# Fitting a helical minibinder to a polyketide cyclase surface

How can a small helical protein cover an oily patch while also satisfying the charges and exposed backbone around it? That was the problem posed by this site on an Aeromicrobium protein of the polyketide cyclase / dehydrase and lipid transport family.

Target sequence: MWSRPYFLRSRWVLPVGRGELWDALLSQLESGDPLPWWGSVRAVGTTPDTIDLRADTGLGYRLRFTVSDLELARPDHLTFSADGDLRGRAVVRFVPAARSATILLIEWDVVATRVWMRSVDPLARPIFVVSHAVLMRRGERRLAAWLEGGDLRTPRRLGRWLRNLSVGSRGA

Starting minibinder, 67 residues: DRGERLERRFRRFLRAFARRRGDRFSSDPERFLYRRFARVRSRSSEEDVEQFLNFLEFIIRFLFRRR

Here is the predicted structure of the unmutated complex.
């Protein structure tokens, strides 16, 4: 009858300022091709009011859900609802970390609606949580690479970002 | 027919699970898994049953990886 909610949190550190990050992400929505950088999470349909997403989990199943009710408070946060295989709400906050770096705090408050997921939830819940974390880690890495020109580059600790923030990135 | 294929696939999974677990797990995990499969099968589409089996088969590879 009821499902226990998942409260899932992720923290992404990205090498651009808050306003630039906001505009980069939201221009994808305007072009009709949101989230082109993620790979494992893809938009498979869009309307002016909705985005249909597919997440390939790497554990032999996929999640399909629709994002709607997008509310924007540039450049601070956005919120949206999800329905389908996941049902609930999400919040994405844009927190400045440095002059040319932003932390995205991404929080999901959702239930899994699929019967098989609910039937194994008491035992498999940690596996689902880890699967979410893996998907989100990949998202962070791929977005960072996309922001730097589309090549996948793993940030080497903070050193490269600090150089970008303190020396040559002043014009960004 | 597809339902029969999925049930045969689940039985193969159970045999593989029993072989790989050996004497691990103190209770009857095959009976537990069968009860879960029966519940999922009766309340889900064939696509959902298939993804459930995909998940189980993936987990057995991680859980019982050979050394």
């Amino acid at each position: 009858m009821w499902s226990r909610p998942y409260f899932l949190r992720s923290r992404w550190v990205l090498p651009v300022g808050r306003g630039e990050l906001w505009d980069a992400l939201l221009s994808q929505l305007e072009s009709g091709d949101p989230l082109p950088w993620w790979g494992s999470v893809r938009a498979v349909g869009t309307t002016p009011d909705t985005i249909d997403l597919r997440a390939d989990t790497g554990l032999g199943y996929r999640l399909r859900f629709t994002v709607s009710d997008l509310e924007l408070a540039r450049p601070d946060h956005l919120t949206f609802s999800a329905d389908g295989d996941l049902r609930g709400r999400a919040v994405v906050r844009f927190v400045p970390a440095a002059r040319s770096a932003t932390i995205l705090l991404i929080e999901w408050d959702v239930v899994a609606t699929r019967v098989w997921m609910r039937s194994v939830d008491p035992l498999a819940r940690p596996i689902f949580v880890v699967s979410h974390a893996v998907l989100m880690r990949r998202g962070e890495r791929r977005l960072a690479a996309w922001l730097e020109g589309g090549d996948l580059r793993t940030p080497r600790r903070l050193g490269r970002w600090l150089r970008n923030l303190s020396v040559g990135s002043r014009g960004a | 027919d597809r339902g029969e294929r999925l049930e045969r696939r689940f039985r193969r999974f159970l045999r593989a699970f029993a072989r790989r677990r050996g004497d691990r797990f103190s209770s009857d995990p095959e009976r537990f898994l069968y009860r879960r499969f029966a519940r999922v099968r009766s309340r889900s589409s064939e696509e959902d049953v298939e993804q459930f089996l995909n998940f189980l088969e993936f987990i057995i590879r991680f859980l019982f990886r050979r050394r």

No experiment stood behind the structures or binding outcomes described here; all were predictions.

At the start, the binder's third helix placed Phe55 among target Leu59, Tyr61, Trp116, Ala124, Ile127 and Phe128, while its second helix reached target Trp116, Ser119 and Leu123. A script made each candidate by mutating the best design so far, the parent.

## The two contacting helices

The first candidate, F32W+R39Y+F58R, ranked better and became the parent. Binder Trp32 kept target Leu123 and added Val120, while Tyr39 reached target Met1, Val115 and Ser119 from a previously unengaged position. Binder Arg58 still lay against target Leu59 but also hydrogen-bonded to the Gly58 backbone. Broader coverage plausibly helped, although no mutation could be credited alone.

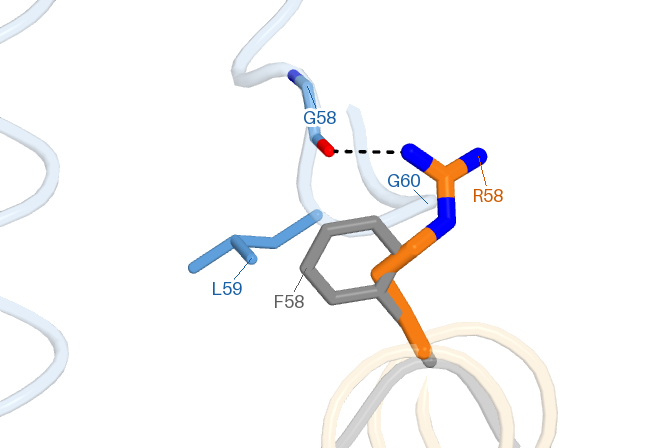
F58R beside target Gly58, Leu59 and Gly60, with the old side chain gray, the new one orange and target residues blue. In every panel, a dashed line is a polar contact in that particular model; the description keeps to bonds found in a majority of the models.

F55A+R58E scored far below this parent, and no reliable complex emerged. Alanine removed the binder's central ring, and glutamate could not donate the hydrogen bond to target Gly58. Either loss could have mattered.

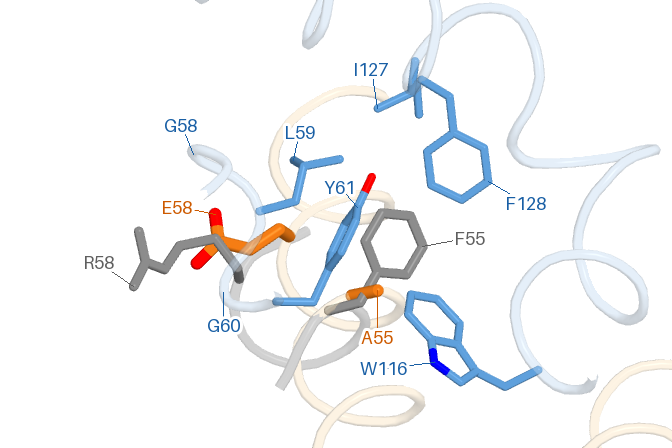
F55A+R58E near target Gly58, Leu59, Tyr61 and Trp116.

Y39T+D48L+N54H ranked far worse, leaving the binder's placement uncertain. In the parent, Asp48 had paired with target Arg114 and bonded to the backbone of Val115 and Trp116, which a leucine side chain could not do. Losing binder Tyr39's ring, or Asn54's bond to target Gly60, may also have contributed.

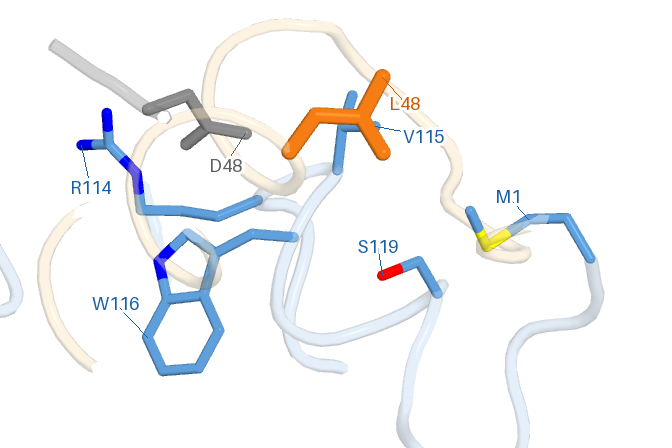
D48L, laid onto the parent's pose, near target Arg114, Val115 and Trp116.

With E47D+F52L+F55W, the ranking stayed about level and the parent was kept. Binder Asp47 paired with target Arg114 instead of Arg64. The smaller Leu52 lost target Val120 while the larger Trp55 picked it up, so the two binder residues may have compensated for each other.

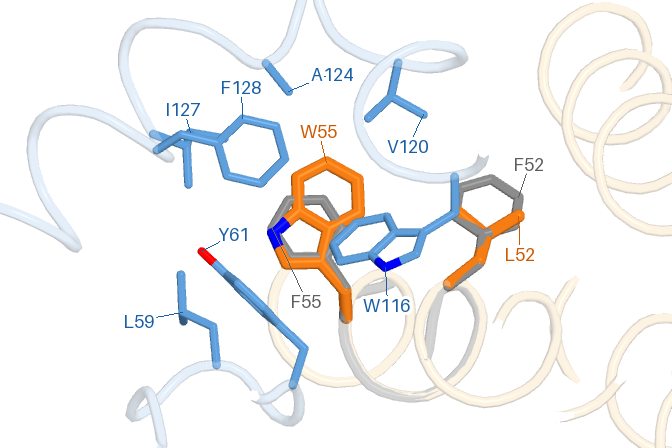
F52L+F55W among target Leu59, Tyr61, Trp116 and Val120.

## The target's loops and arginines

R2E+Y39F+Q51E ranked about the same and was not retained. Binder Gln51 had hydrogen-bonded to target Trp116; Glu51 instead formed a salt bridge with target Arg114 and bonded to the Arg62 backbone. Binder Phe39 kept target Val115 and Ser119, but binder Asp48 lost its backbone bonds. Gains and losses possibly cancelled.

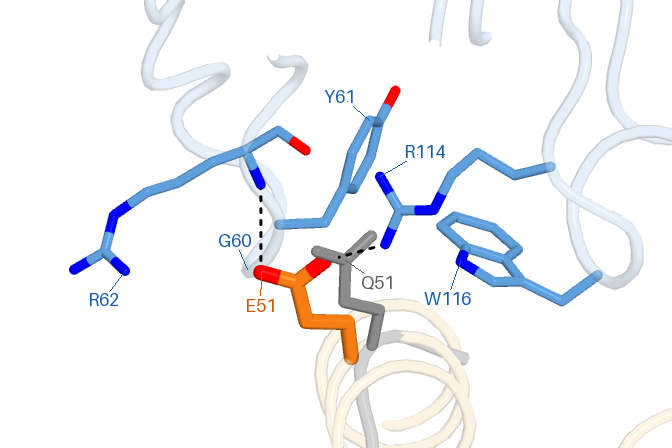
Q51E beside target Tyr61, Arg62, Arg114 and Trp116.

R36V+E47P+Q51E was predicted to destabilize the complex greatly, and gave no trustworthy arrangement. Proline removed the binder carboxylate that had paired with target Arg64 and may have altered the start of the third helix. Its effect could not be separated from the other two mutations.

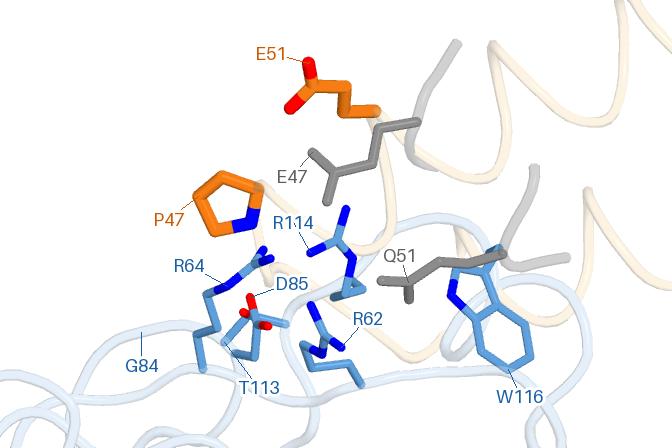
E47P+Q51E, laid onto the parent's pose, near target Arg62, Arg64 and Arg114.

R43D+R58M+I59V scored far below the parent. Binder Met58 still touched target Leu59 but lacked arginine's bond to the Gly58 backbone, and binder Asp48 lost its bond to target Trp116. Binder position 43 still only grazed target Val115, and Val59 kept target Ile127. The missing hydrogen bonds, or the considerable shift in charge, may have been responsible.

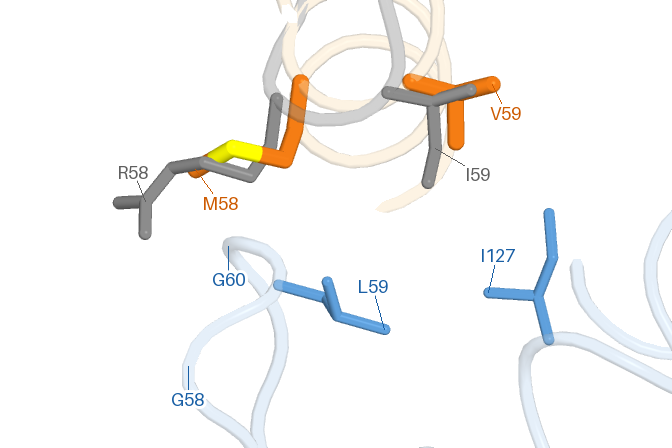
R58M+I59V beside target Gly58, Leu59 and Ile127.

R2E+Q51E was predicted to bind better, and both mutations were carried forward. Binder Glu51 again exchanged glutamine's bond to target Trp116 for Arg114 and the Arg62 backbone, a natural setting for an acid. Binder Glu2 made no lasting contact, though an indirect contribution remained possible. The earlier, level candidate differed from this one only by Y39F, suggesting that tyrosine's hydroxyl was useful, for reasons the contacts did not reveal.

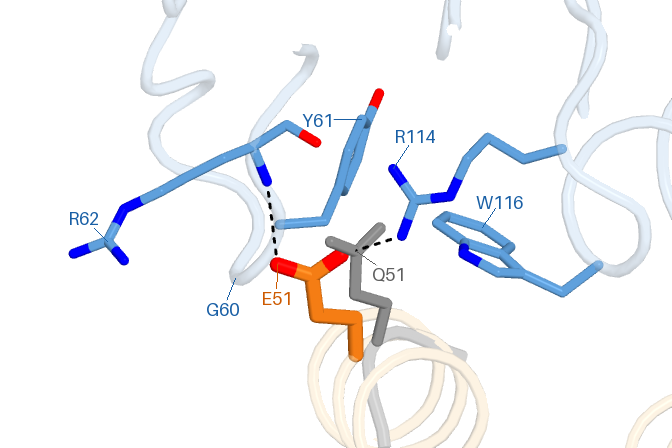
Q51E with target Gly60, Tyr61, Arg62 and Arg114.

## The target's helical face

F37Y+I59V+F62I left the ranking essentially unchanged, so the parent stayed. Binder position 37 remained unengaged, Val59 preserved the contact with target Ile127, and Ile62 merely brushed target Leu59. These changes apparently disturbed little.

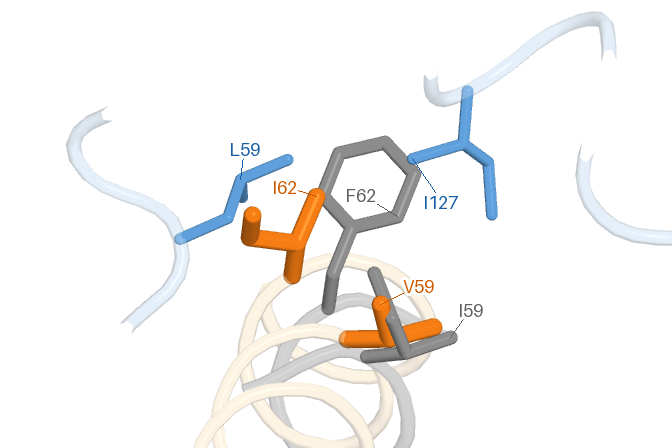
I59V+F62I beside target Leu59 and Ile127.

W32M+R36L+D48E ranked far worse. Binder Met32 lost tryptophan's packing against target Val120 and Leu123, while Leu36 kept target Ser119. Binder Glu48 touched target Arg114 without aspartate's salt bridge. Both hydrophobic coverage and charge pairing seemed to have suffered.

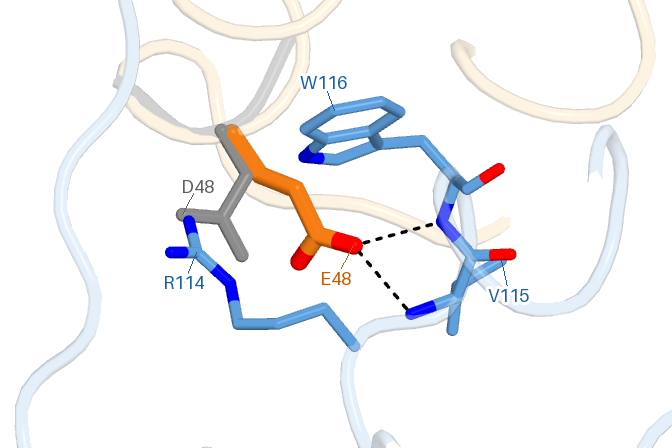
D48E near target Arg114, Val115 and Trp116.

For Y39W+F52H+R58S, the prediction was much worse binding. Binder Trp39 kept tyrosine's partners, and Ser58 bonded to the backbone of target Leu59 rather than Gly58. Binder His52 still met target Trp116, but both it and binder Trp32 lost target Val120. A polar ring probably suited this oily patch poorly, although that mutation was not isolated.

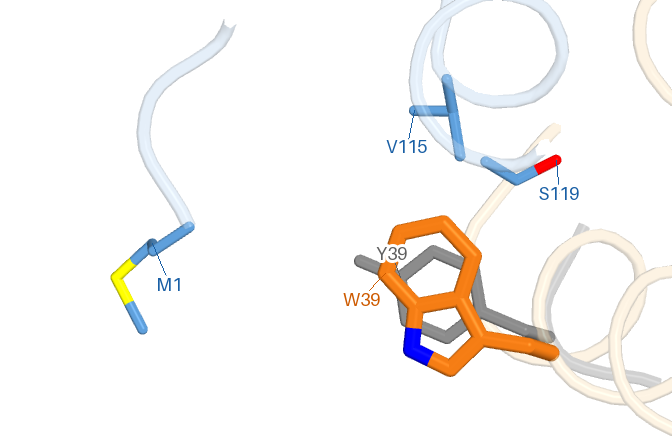
Y39W beside target Met1, Val115 and Ser119.

R36M+D48E scored far below the parent. Binder Met36 added target Val120 as binder Trp32 lost it. Glu48 kept the salt bridge to target Arg114, but binder Glu51 lost its bond to target Arg62. Both candidates containing D48E had fared badly, suggesting that the acid's length mattered, but both had also changed position 36.

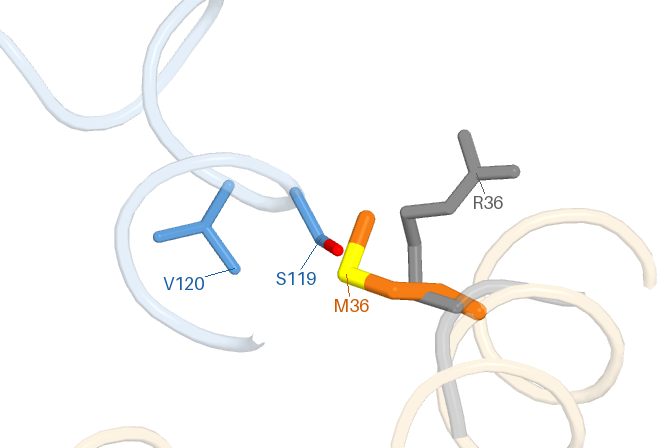
R36M beside target Ser119 and Val120.

D23G+R36V+L63I scored above the parent and replaced it. Binder Arg36 had rested on target Ser119, whereas Val36 only skimmed Ser119 and Val120. Binder positions 23 and 63 had no persistent target contact before or after. The contacts did not explain the gain; glycine might have eased a turn in the binder's loop.

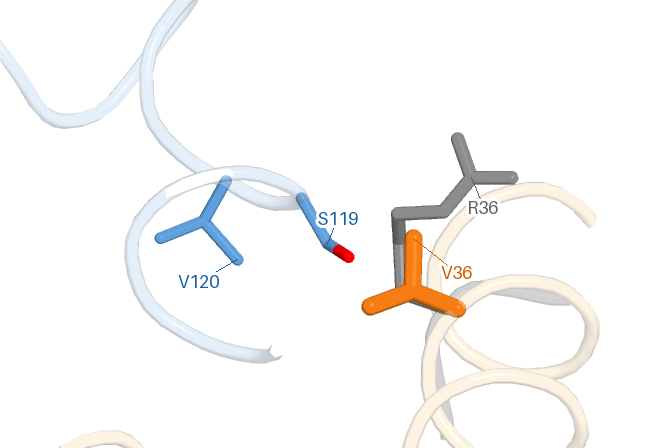
R36V beside target Ser119 and Val120.

## The aromatic center and its rim

Y39W+F55H+I59L was predicted to destabilize the complex severely, with no dependable docking. Histidine put a smaller, more polar ring where binder Phe55 had met target Leu59, Tyr61 and Trp116. That was a plausible cause, though the binder residues facing target Val115 and Ile127 changed too.

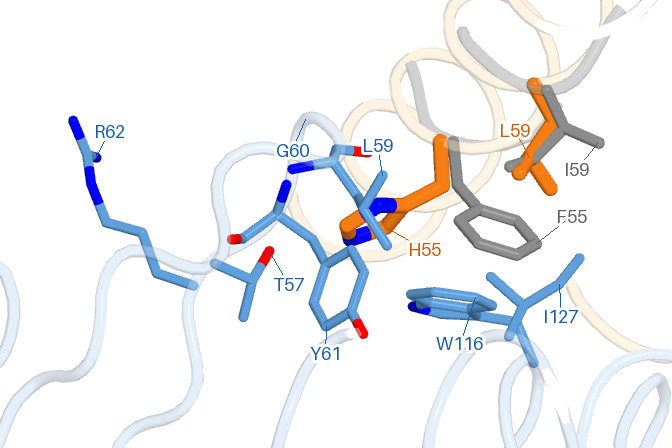
F55H+I59L, laid onto the parent's pose, near target Leu59, Tyr61, Trp116 and Ile127.

W32F+I59V+R66G ranked worse. Binder Phe32 held target Leu123 but no longer reached Val120; Val59 kept target Ile127, and position 66 stayed unengaged. Since I59V had appeared in a level candidate, the smaller ring at binder position 32 was a reasonable suspect.

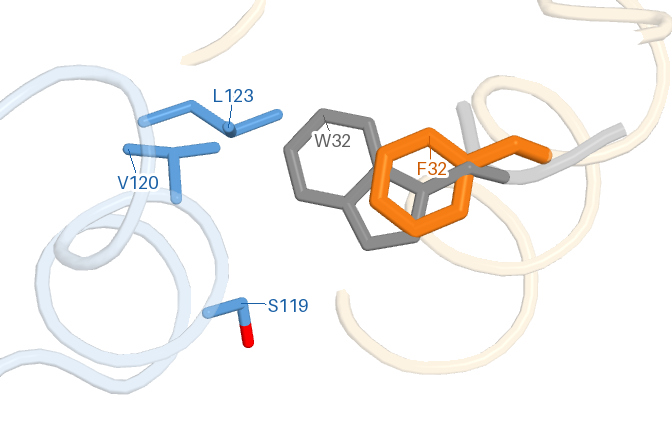
W32F beside target Ser119, Val120 and Leu123.

R43V+S44I+F52V scored far below the parent and could not be placed with confidence. Valine was probably too short to replace binder Phe52 across target Trp116 and Val120, although the other mutations also altered the binder's edge beside target Val115.

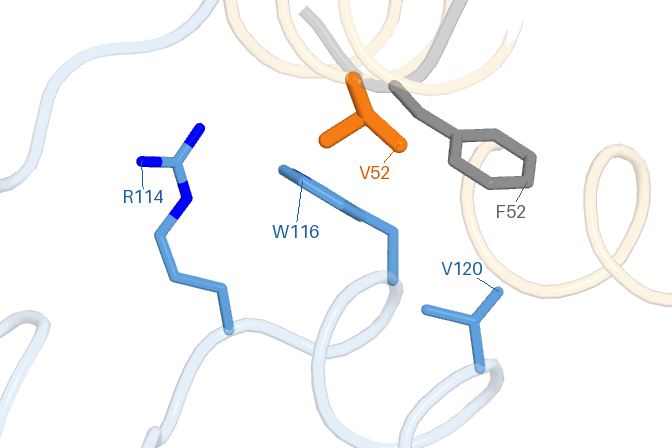
F52V, laid onto the parent's pose, near target Arg114, Trp116 and Val120.

D48Y+F52L+F55R was predicted to bind far worse, and its geometry remained unresolved. It removed an acidic partner of target Arg114, trimmed the side chain over target Val120 and introduced a charge at the hydrophobic center, where burial would likely be costly.

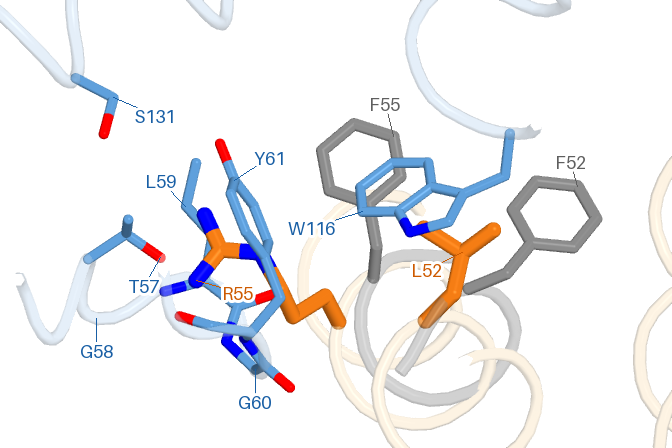
F52L+F55R, laid onto the parent's pose, near target Leu59, Tyr61 and Trp116.

Y39K+E51R+F55L ranked far worse, without a convincing binding mode. Binder Arg51 put a positive charge where glutamate had paired with target Arg114, inviting repulsion. The loss of the binder's rings at 39 and 55 may have compounded this.

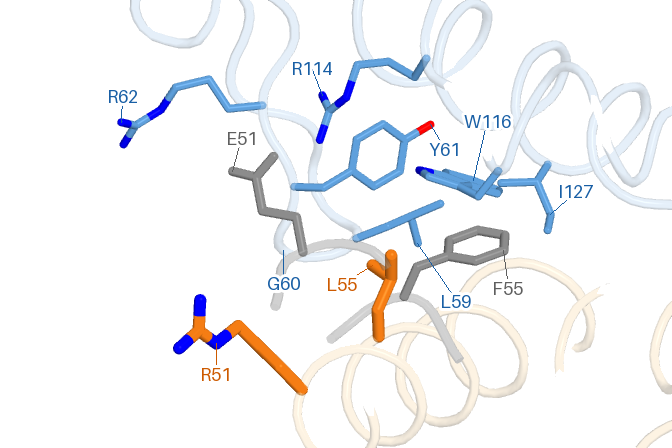
E51R+F55L near target Tyr61, Arg62, Arg114 and Trp116.

## The whole interface

The best design was the parent established by D23G+R36V+L63I. Carrying R2E+D23G+F32W+R36V+R39Y+Q51E+F58R+L63I in all, it ranked far better than the start and had a confidently predicted interface.

Final sequence: DEGERLERRFRRFLRAFARRRGGRFSSDPERWLYRVFAYVRSRSSEEDVEEFLNFLERIIRFIFRRR

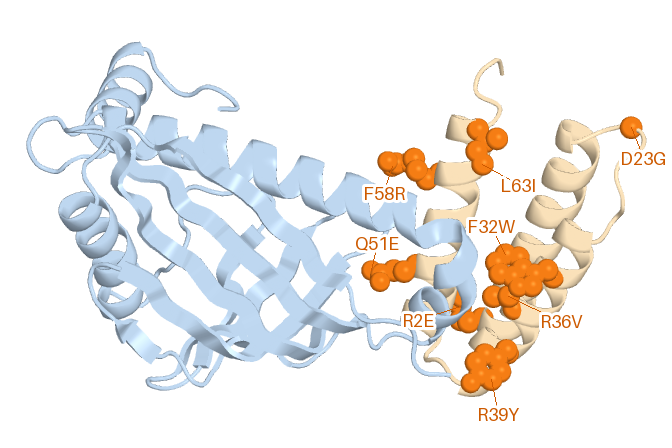
The final complex, with the target pale blue, the binder pale orange and side chains that differ from the start as orange spheres.

The predictions favored an aromatic center: binder Phe55 between the target's Leu59–Tyr61 loop and its helical face, and Phe52 over target Trp116 and Val120. Trp55 together with Leu52 was tolerated. Around that center, they favored binder Trp32 across target Val120 and Leu123, Tyr39 on target Val115, and aliphatic side chains at 40 and 59 against target Trp116 and Ile127, respectively.

At the rim, the preferred binder offered acids to arginines: Glu47 to target Arg64, and Asp48 and Glu51 to target Arg114. Its Asn54 and Arg58 supplied hydrogen bonds to the target backbone at Gly60 and Gly58.

The predictions disfavored candidates with small or polar residues at binder positions 52 and 55, a smaller residue at 32, replacements for Asp48 or Arg58, or no acid at 47 or 51. Because mutations always came in groups, these preferences were firmer for the combinations than for any single residue.